The most distinctive feature of this site is an aspartate near the far end of the target chain, which four binder side chains approached at once. The target was a DUF222 domain-containing protein from Actinoplanes, and the binder was a 63-residue minibinder built from three helices. Structures and effects alike were calculated from modelled interfaces; nothing was measured in an experiment.

Target sequence: MLNATNQTAPTIAPAHAHLLAELARIRRVLDVLPLPDDTAAKAHQEISETEVALLEADPDRRRITGCLERLALALAASGALDHAGQALSAPLESLAGWLGDSGQSVRDLVGPR

Starting binder sequence: MTRKEKKAVKYLAKRLPPDSSAGRYLRKQIERYERRGDESPLSERTWEFVEALIEQVEARLAA

This is the structural model for those sequences.
Amino acid sequence: MLNATNQTAPTIAPAHAHLLAELARIRRVLDVLPLPDDTAAKAHQEISETEVALLEADPDRRRITGCLERLALALAASGALDHAGQALSAPLESLAGWLGDSGQSVRDLVGPR
Amino acid sequence: MTRKEKKAVKYLAKRLPPDSSAGRYLRKQIERYERRGDESPLSERTWEFVEALIEQVEARLAA
């Protein structure tokens, strides 16, 4: 539990705090979408794995990339990505931006056209 | 893409909605592989995605 008197002290790099916020945004959207149970479970698993990886002392960028690709592919395959529109595509695009060139598959799934 | 994978991806491209995220993604993969002449297999993640979509399309056709 966070110490209330020390909440102003940074515990996470600012770029990672932003990424964790984007993942929380995706989670909130998934909580209100009518998803098949296995799709929802898979999506939540990949989000959790990404969060764990971002909180490690030396975050594994390859693992994060794999998790985000599997998340985006699962959401695309289920139709959730098309159904939720920008509610999912915007946070996924932001996460793909952080991945740089490694985020191309995610950008292909969520990018403008 | 291998010959088997090309057949599967083309099958899906003809049957997925043109504006869907899945359809757009597959058309981009086809374009990249054709431009490069790349015959290496698709990644495991992409192939699993293709298989999941085939199951969906075939379930829809059987309904």

That aspartate is the target's Asp108. In the starting model, binder helix 2 supplied Arg32 as its salt-bridge partner, Gln29 as a hydrogen-bond partner, and Tyr25 and Lys28 as packing neighbors. Also on helix 2, Ser21 hydrogen-bonded to the target's Asp82, and the side chain of Arg24 reached the backbone of Gly111. Binder helix 3 covered a different kind of surface. Its Phe49 lay on the target's Leu73, Ala76 and Ala77, with Leu53 also on Ala77, while Arg45 paired with Glu69 and the side chain of Gln56 bonded to the backbone of Ala77. Each variant below was compared with the parent sequence, meaning the best design up to that point.

## Variant 1: Tyr25→Trp/Arg45→Val/Phe49→Glu/Gln56→Glu

This variant made one swap on helix 2 and three on helix 3. Together they were predicted to destabilize the complex strongly, and the parent sequence was kept. Tyr25 had packed on the target's Leu73, Ser105, Asp108 and Leu109, Arg45 had held Glu69, and Phe49 and Gln56 had both met Ala77. The model could not place the variant reliably, so its new contacts cannot be read. One likely contributor is Glu49, which would bring a negative charge to a largely apolar patch, but the four effects cannot be separated.

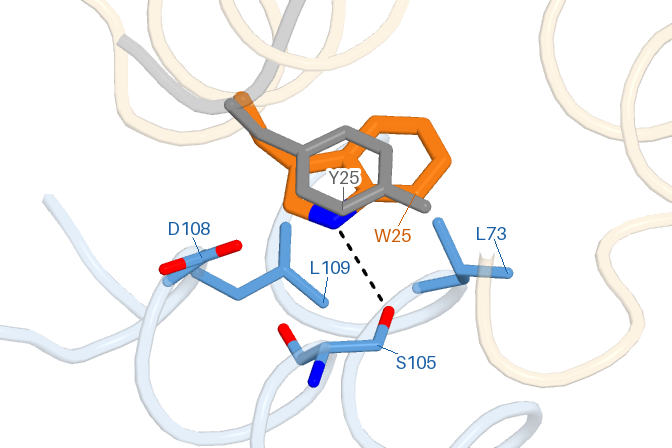
Tyr25→Trp in close-up, with the old side chain in gray, the new one in orange and the target's Leu73, Ser105, Asp108 and Leu109 in blue. The close-ups each come from a single predicted structure, whose polar contacts are dashed; the text counts only contacts that most of the models share.

## Variant 2: Lys28→Arg/Thr46→Ile/Glu51→Gln

Here Lys28 on helix 2 was swapped along with Thr46 and Glu51 on helix 3. The calculation strongly disfavored the combination, and the parent sequence stood. Lys28 had packed on the target's Asp108. Arg28 kept that packing, added Arg113, and formed side-chain hydrogen bonds to the backbone of Asp108 and Pro112. Positions 46 and 51 had no lasting target contact before or after. The contacts therefore do not explain the result: the visible change was a gain, yet the prediction was much worse.

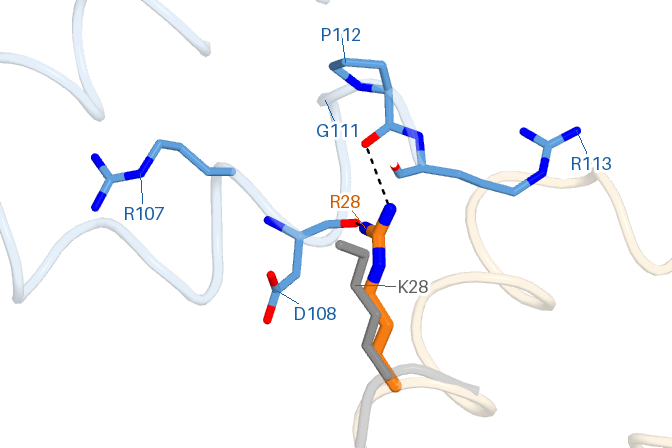
Lys28→Arg in close-up, with the target's Arg107, Asp108, Gly111, Pro112 and Arg113.

## Variant 3: Leu16→Ile

The single swap Leu16→Ile, in the loop before helix 2, was predicted to weaken binding, so Leu16 was retained. Neither side chain had a lasting contact with the target. The differences appeared elsewhere: Gln29 lost its hydrogen bond to Asp108, and Phe49 no longer packed on Ala76. Since leucine and isoleucine are equally apolar and differ mainly in shape, the effect was probably indirect, passed through the binder's own packing.

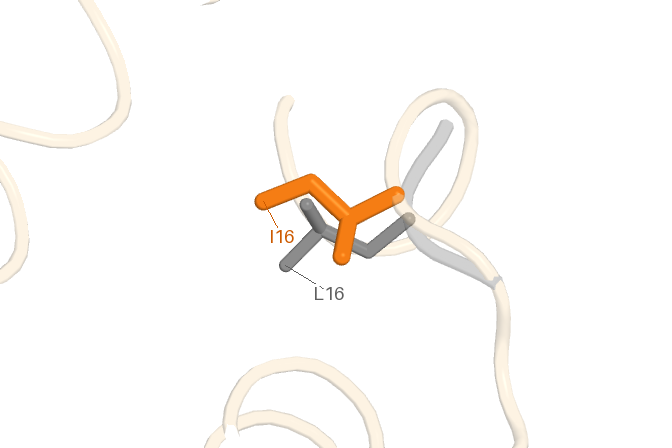
Leu16→Ile in close-up, with no target residue near enough to be drawn.

## Variant 4: Ser21→Pro/Ala22→Gly/Lys28→Arg/Gln56→Ile

Three swaps on helix 2 were joined by one on helix 3. The set was predicted to destabilize the complex by a wide margin and was not carried forward. In the parent sequence, Ser21 packed on the target's Leu81 and bonded to Asp82 through both backbone and side chain. Ala22 came only lightly near Ala76, Lys28 packed on Asp108, and Gln56 bonded to the backbone of Ala77. No dependable model of the new interface emerged. Isoleucine's side chain cannot form the hydrogen bond that Gln56 made, which may be part of the cost.

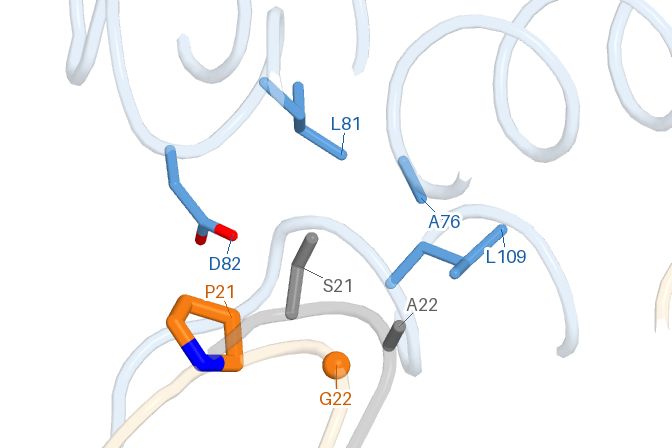
Ser21→Pro and Ala22→Gly, laid onto the earlier design's pose, with the target's Ala76, Leu81, Asp82 and Leu109.

## Variant 5: Lys7→Arg/Ser20→Arg/Arg45→Asn

This variant combined swaps on helix 1, in the loop before helix 2, and on helix 3. It was predicted to strengthen binding and became the new parent sequence. Position 7 touched nothing on the target in either form. Ser20 had brushed Asp82, and Arg20 made similarly light contact with Ala76, Gly79 and Asp82. At position 45, arginine's salt bridge with Glu69 gave way to a hydrogen bond from asparagine, which also packed on Glu69 and Arg70. Asparagine carries no charge, so relief of the repulsion between Arg45 and the target's Arg70 may have helped, although the three swaps were not tested apart.

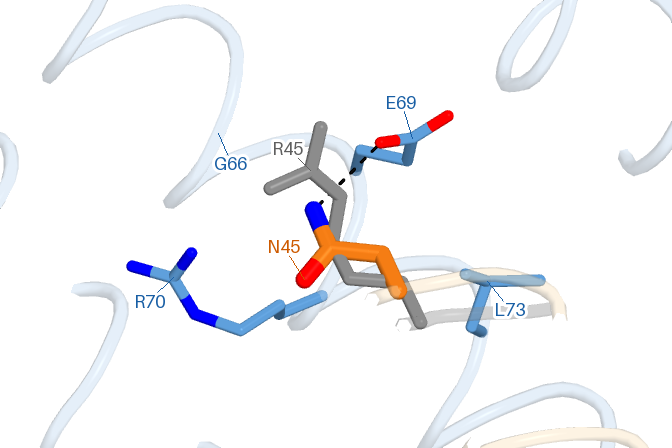
Arg45→Asn in close-up, with the target's Gly66, Glu69, Arg70 and Leu73.

## Variant 6: Ser21→Asp/Tyr25→His/Asn45→Lys/Gln56→Ile

Two swaps fell on helix 2 and two on helix 3. As a group they were strongly disfavored by the calculation, leaving the parent sequence in place. Ser21 had bonded twice to Asp82, Tyr25 had packed on Leu73, Ser105, Asp108 and Leu109, Asn45 had bonded to Glu69, and Gln56 had held the backbone of Ala77. The replacement contacts could not be modelled with confidence. Asp21 would set a second negative charge beside the target's Asp82, a plausible but unisolated source of trouble.

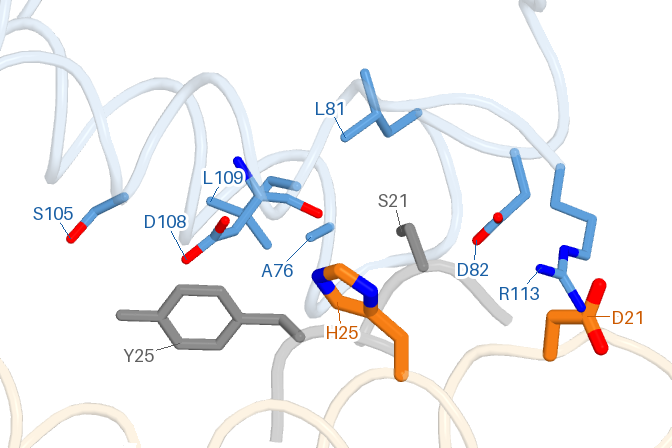
Tyr25→His and Ser21→Asp, laid onto the earlier design's pose, with target residues including Leu73, Asp82, Ser105, Asp108 and Leu109.

## Variant 7: Arg24→Lys/Arg32→Phe/Thr46→Val/Gln56→Val

This set replaced two helix 2 arginines and two polar residues of helix 3. It was predicted to weaken binding greatly, and the parent sequence remained. The side chain of Arg24 had bonded to the backbone of Arg113 and packed on that residue, while Arg32 had formed the salt bridge with Asp108. Thr46 had only grazed Glu69 and Leu73, and Gln56 had bonded to the backbone of Ala77. The new arrangement could not be resolved. Phenylalanine has no charge to offer Asp108, which probably counted against the set.

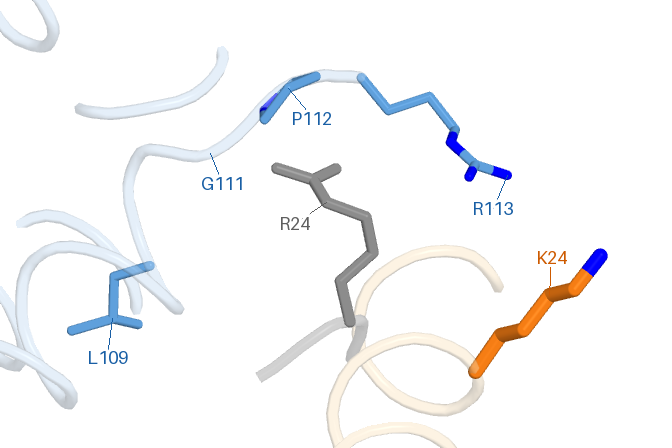
Arg24→Lys, laid onto the earlier design's pose, with the target's Leu109, Gly111, Pro112 and Arg113.

## Variant 8: Arg20→Tyr/Arg24→Phe/Arg32→Ser

Three arginines were swapped, one in the loop before helix 2 and two on the helix itself. The complex was predicted to be much less stable, and all three arginines were kept. Arg20 had lightly touched Ala76, Gly79 and Asp82, Arg24 had gripped Arg113 through its backbone, and Arg32 had paired with Asp108. What replaced these contacts is unclear, because the variant had no trustworthy pose. The simplest inference is that too much positive charge was lost near the target's two aspartates.

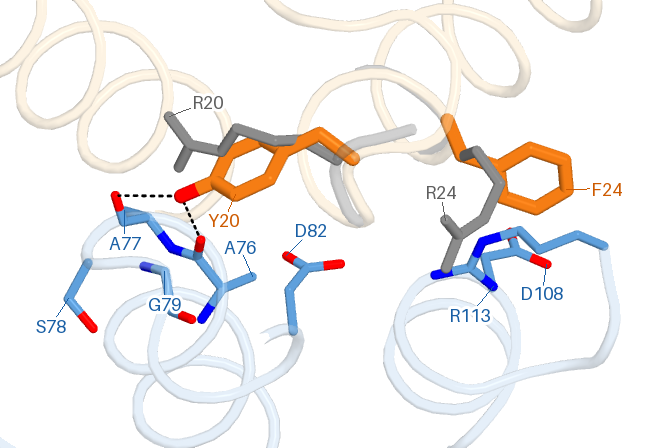
Arg24→Phe and Arg20→Tyr in close-up, with target residues including Ala76, Gly79, Asp82, Asp108 and Arg113.

## Variant 9: Ser21→Gln/Arg32→Ile/Gln56→Tyr

With two swaps on helix 2 and one on helix 3, this variant was heavily disfavored by the calculation and was set aside. Before the change, Ser21 bonded to Asp82 through backbone and side chain, Arg32 formed its salt bridge with Asp108, and Gln56 reached the backbone of Ala77. Contacts after the change could not be assigned. Isoleucine at position 32 would leave Asp108 without its charged partner, a likely but unproven part of the loss.

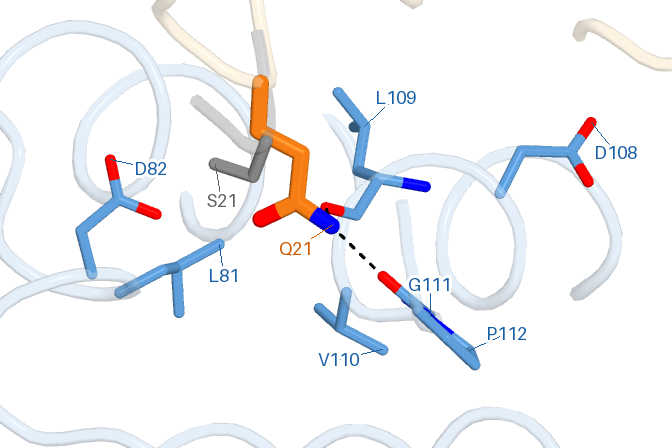
Ser21→Gln in close-up, with target residues including Leu81, Asp82, Asp108, Leu109 and Gly111.

## Variant 10: Tyr25→Ile/Lys28→Met/Asp38→Ser

Two helix 2 swaps were paired with one in the loop between helices 2 and 3. The combination was predicted to destabilize the complex severely, so the parent sequence did not change. Tyr25 had packed on Leu73, Ser105, Asp108 and Leu109, Lys28 had packed on Asp108, and Asp38 had no steady contact. Without a reliable model of the variant, the contacts cannot show which swap was responsible.

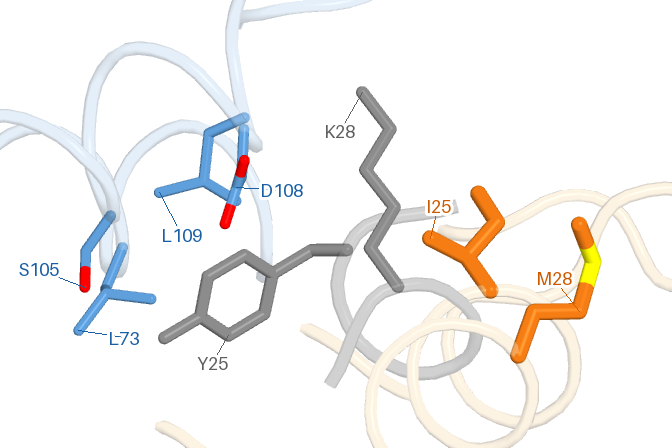
Tyr25→Ile and Lys28→Met, laid onto the earlier design's pose, with the target's Leu73, Ser105, Asp108 and Leu109.

## Variant 11: Leu16→Ile/Ser21→Ala/Thr46→Ile/Leu61→Glu

This variant changed a loop residue, one residue on helix 2 and two on helix 3. It was favored by the calculation and became the parent sequence. Ala21 gave up the side-chain hydrogen bond to Asp82 but kept the backbone one, and it packed on Leu81. Ile46 made light contact with Glu69, Leu73 and Ser105, one residue more than Thr46 had touched. Positions 16 and 61 stayed clear of the target. Small, apolar alanine may suit the surface by Leu81, but the gain belongs to the whole set, including a Leu16→Ile swap that was disfavored when tested alone.

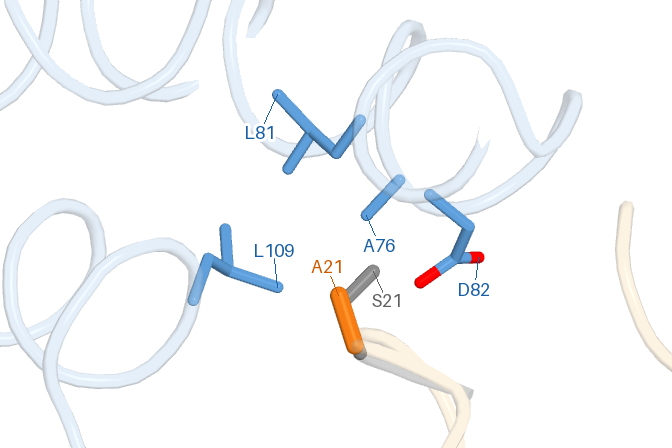
Ser21→Ala in close-up, with the target's Ala76, Leu81, Asp82 and Leu109.

## Variant 12: Ala21→Ile/Tyr25→Phe/Phe49→Ile

Three residues facing the target were swapped, two on helix 2 and one on helix 3. Binding was predicted to weaken, and none of the swaps was kept. Ile21 preserved the backbone bond to Asp82 and packed on Leu81, Asp82 and Leu109, more than Ala21 had covered. Phe25 still met Leu73, Asp108 and Leu109 but lost Ser105. Ile49 held Leu73 and Ala77 but lost Ala76. The smaller, non-aromatic side chain at position 49 may have covered its patch less well, outweighing the gain at position 21.

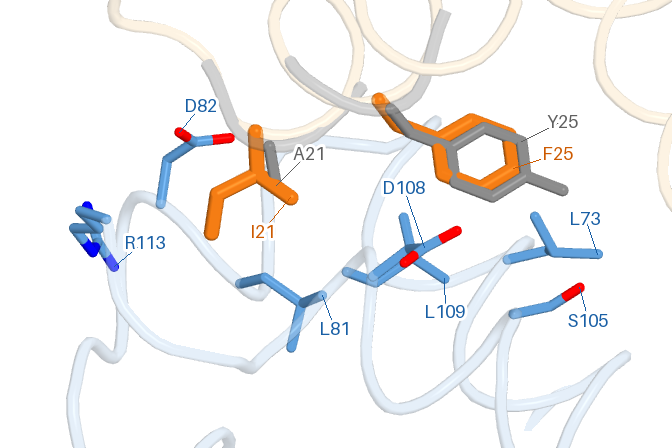
Tyr25→Phe and Ala21→Ile in close-up, with target residues including Leu73, Leu81, Asp82, Asp108 and Leu109.

## Variant 13: Tyr25→Ile

Tyr25→Ile, in the middle of the helix 2 interface, was made alone. It was predicted to stabilize the complex, and Ile25 entered the parent sequence. Tyrosine had packed on Leu73, Ser105, Asp108 and Leu109; isoleucine kept only the two leucines. Lys28 also stopped packing on Asp108, while Ala21 gained Ala76 and Ile46 settled more firmly on Leu73. A compact apolar side chain probably matches the leucines well. The same swap had failed beside Lys28→Met and Asp38→Ser in an earlier parent sequence, so its benefit may depend on its surroundings.

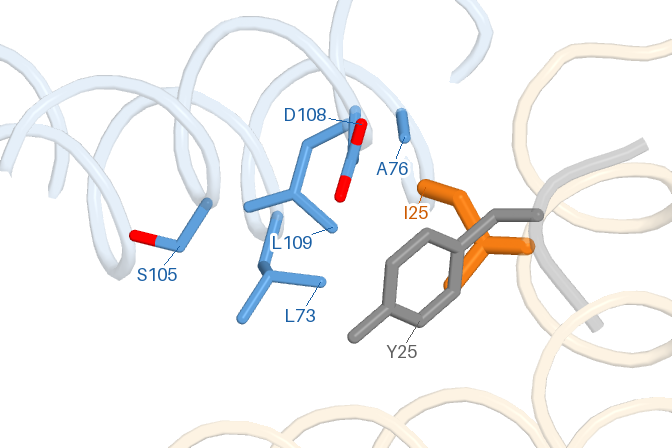
Tyr25→Ile in close-up, with the target's Leu73, Ala76, Ser105, Asp108 and Leu109.

## Variant 14: Asn45→Tyr

Asn45→Tyr, on helix 3, was tested alone and was disfavored by the calculation; asparagine stayed. Asn45 had bonded to Glu69 and packed on Arg70. Tyr45 spread over Gly66, Glu69 and Arg70 and bonded to Arg70 instead. The larger side chain thus touched more of the target without a better prediction, perhaps because the hydrogen bond to Glu69 was lost.

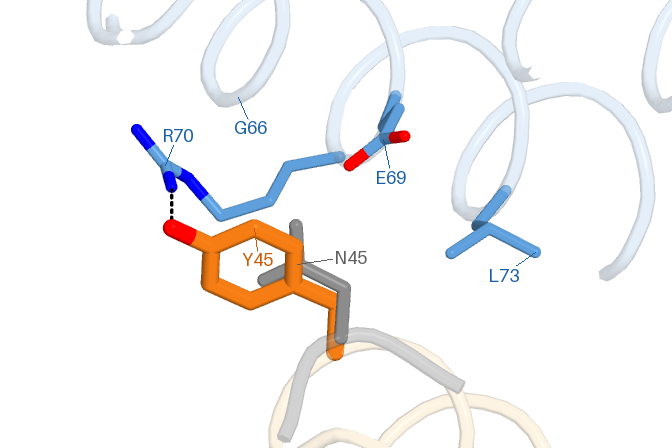
Asn45→Tyr in close-up, with the target's Gly66, Glu69, Arg70 and Leu73.

## Variant 15: Phe49→Val

The lone swap Phe49→Val, at the apolar center of helix 3, was predicted to weaken binding, and phenylalanine was retained. Phe49 had packed on Leu73 and Ala77, whereas Val49 reached only Leu73. Ile25, across on helix 2, also lost its packing on Leu73. Valine is much smaller, so it probably left part of this patch uncovered.

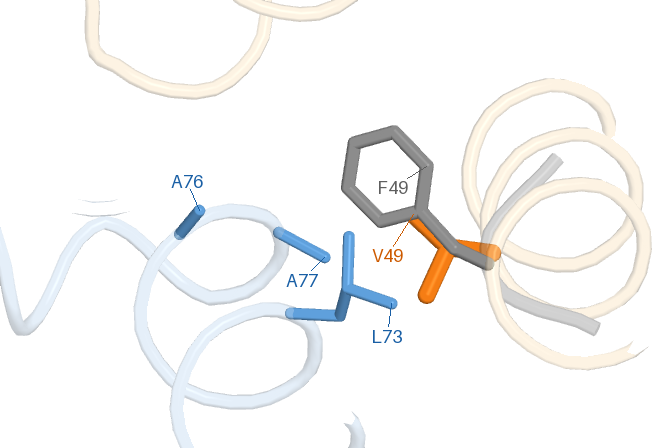
Phe49→Val in close-up, with the target's Leu73, Ala76 and Ala77.

## Variant 16: Val9→Ile/Ala13→Leu/Lys28→Met

Two helix 1 swaps accompanied one on helix 2. The calculation found the variant about equal to the parent sequence, which was left unchanged. Positions 9 and 13 had no steady target contact in either form. The side chain of Lys28 had bonded to the backbone of Asp108 and Arg113, while Met28 only packed on Asp108. Meanwhile, Arg24 gained side-chain bonds to the backbone of Asp108 and Leu109, and Phe49 gained Ala76 as Ala21 lost it. These gains and losses may roughly cancel.

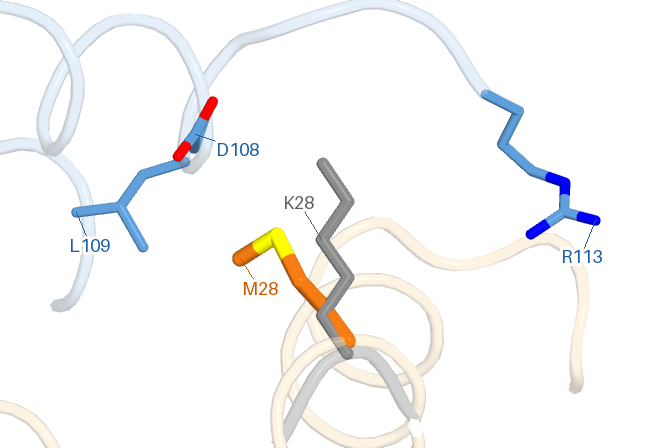
Lys28→Met in close-up, with the target's Asp108, Leu109 and Arg113.

## Variant 17: Asp19→Asn/Lys28→Gln/Asn45→Glu/Phe49→Leu

This set changed a loop residue, one helix 2 residue and two helix 3 residues. It was predicted to destabilize the complex strongly and was not adopted. Asp19 had only skimmed Asp82, and Lys28 had bonded to the backbone of Asp108 and Arg113. Asn45 had bonded to Glu69, and Phe49 had packed on Leu73 and Ala77. The variant's own contacts could not be modelled dependably. Glu45 would face the target's Glu69 with a like charge, one probable problem among four untested singly.

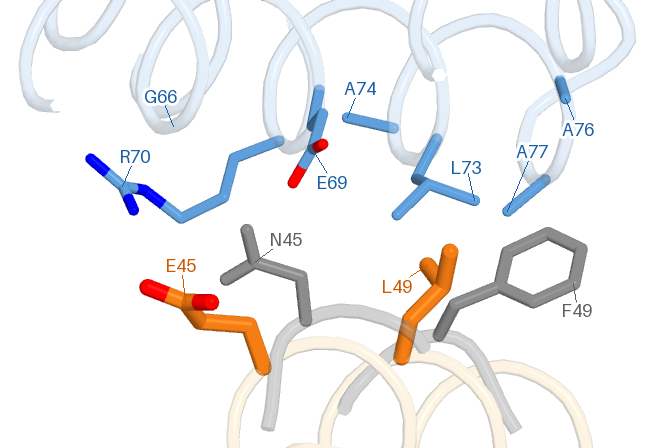
Asn45→Glu and Phe49→Leu, laid onto the earlier design's pose, with target residues including Glu69, Arg70, Leu73, Ala76 and Ala77.

## The best design and what the target wants

The best design was the parent sequence established by variant 13. It was predicted to bind far better than the starting design, and its modelled interface was confident.

Final binder sequence: MTRKEKRAVKYLAKRIPPDRAAGRILRKQIERYERRGDESPLSENIWEFVEALIEQVEAREAA

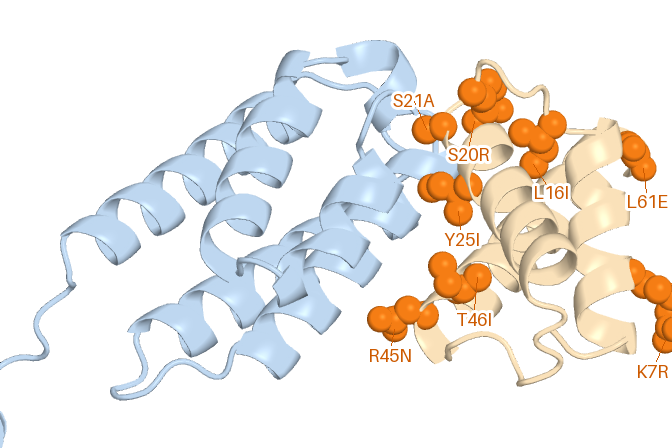
The whole final complex, with the target in pale blue, the binder in pale orange and the side chains that differ from the start as orange spheres.

The predictions favor a binder with an apolar center and a polar, mostly positive rim. At the center, position 49 wants phenylalanine: valine was worse alone, and glutamate, isoleucine and leucine all fell in losing sets. Position 25 favors isoleucine against Leu73 and Leu109, at least in the later sequence. Ile46 on Leu73 and Ala21 beside Leu81 and Ala76 also belong to the best design, though each arrived in company.

Around the rim, Arg32 pairs with Asp108, and Arg20 forms a salt bridge with Asp82 in the final model. Every set that replaced Arg24, Arg32 or Gln56 lost heavily, which supports keeping them but proves none of them essential. Asn45 suits the Glu69 and Arg70 pair better than tyrosine does. Lys28 is less settled, since methionine there was roughly neutral in one set and part of a heavy loss in another.

The predictions advise against shrinking Phe49, and they give reason for caution about negative charge near Glu69 or Asp82 and about removing the arginine beside Asp108. They also warn against judging a swap by its contact list alone, because some variants touched more of the target and still fared worse.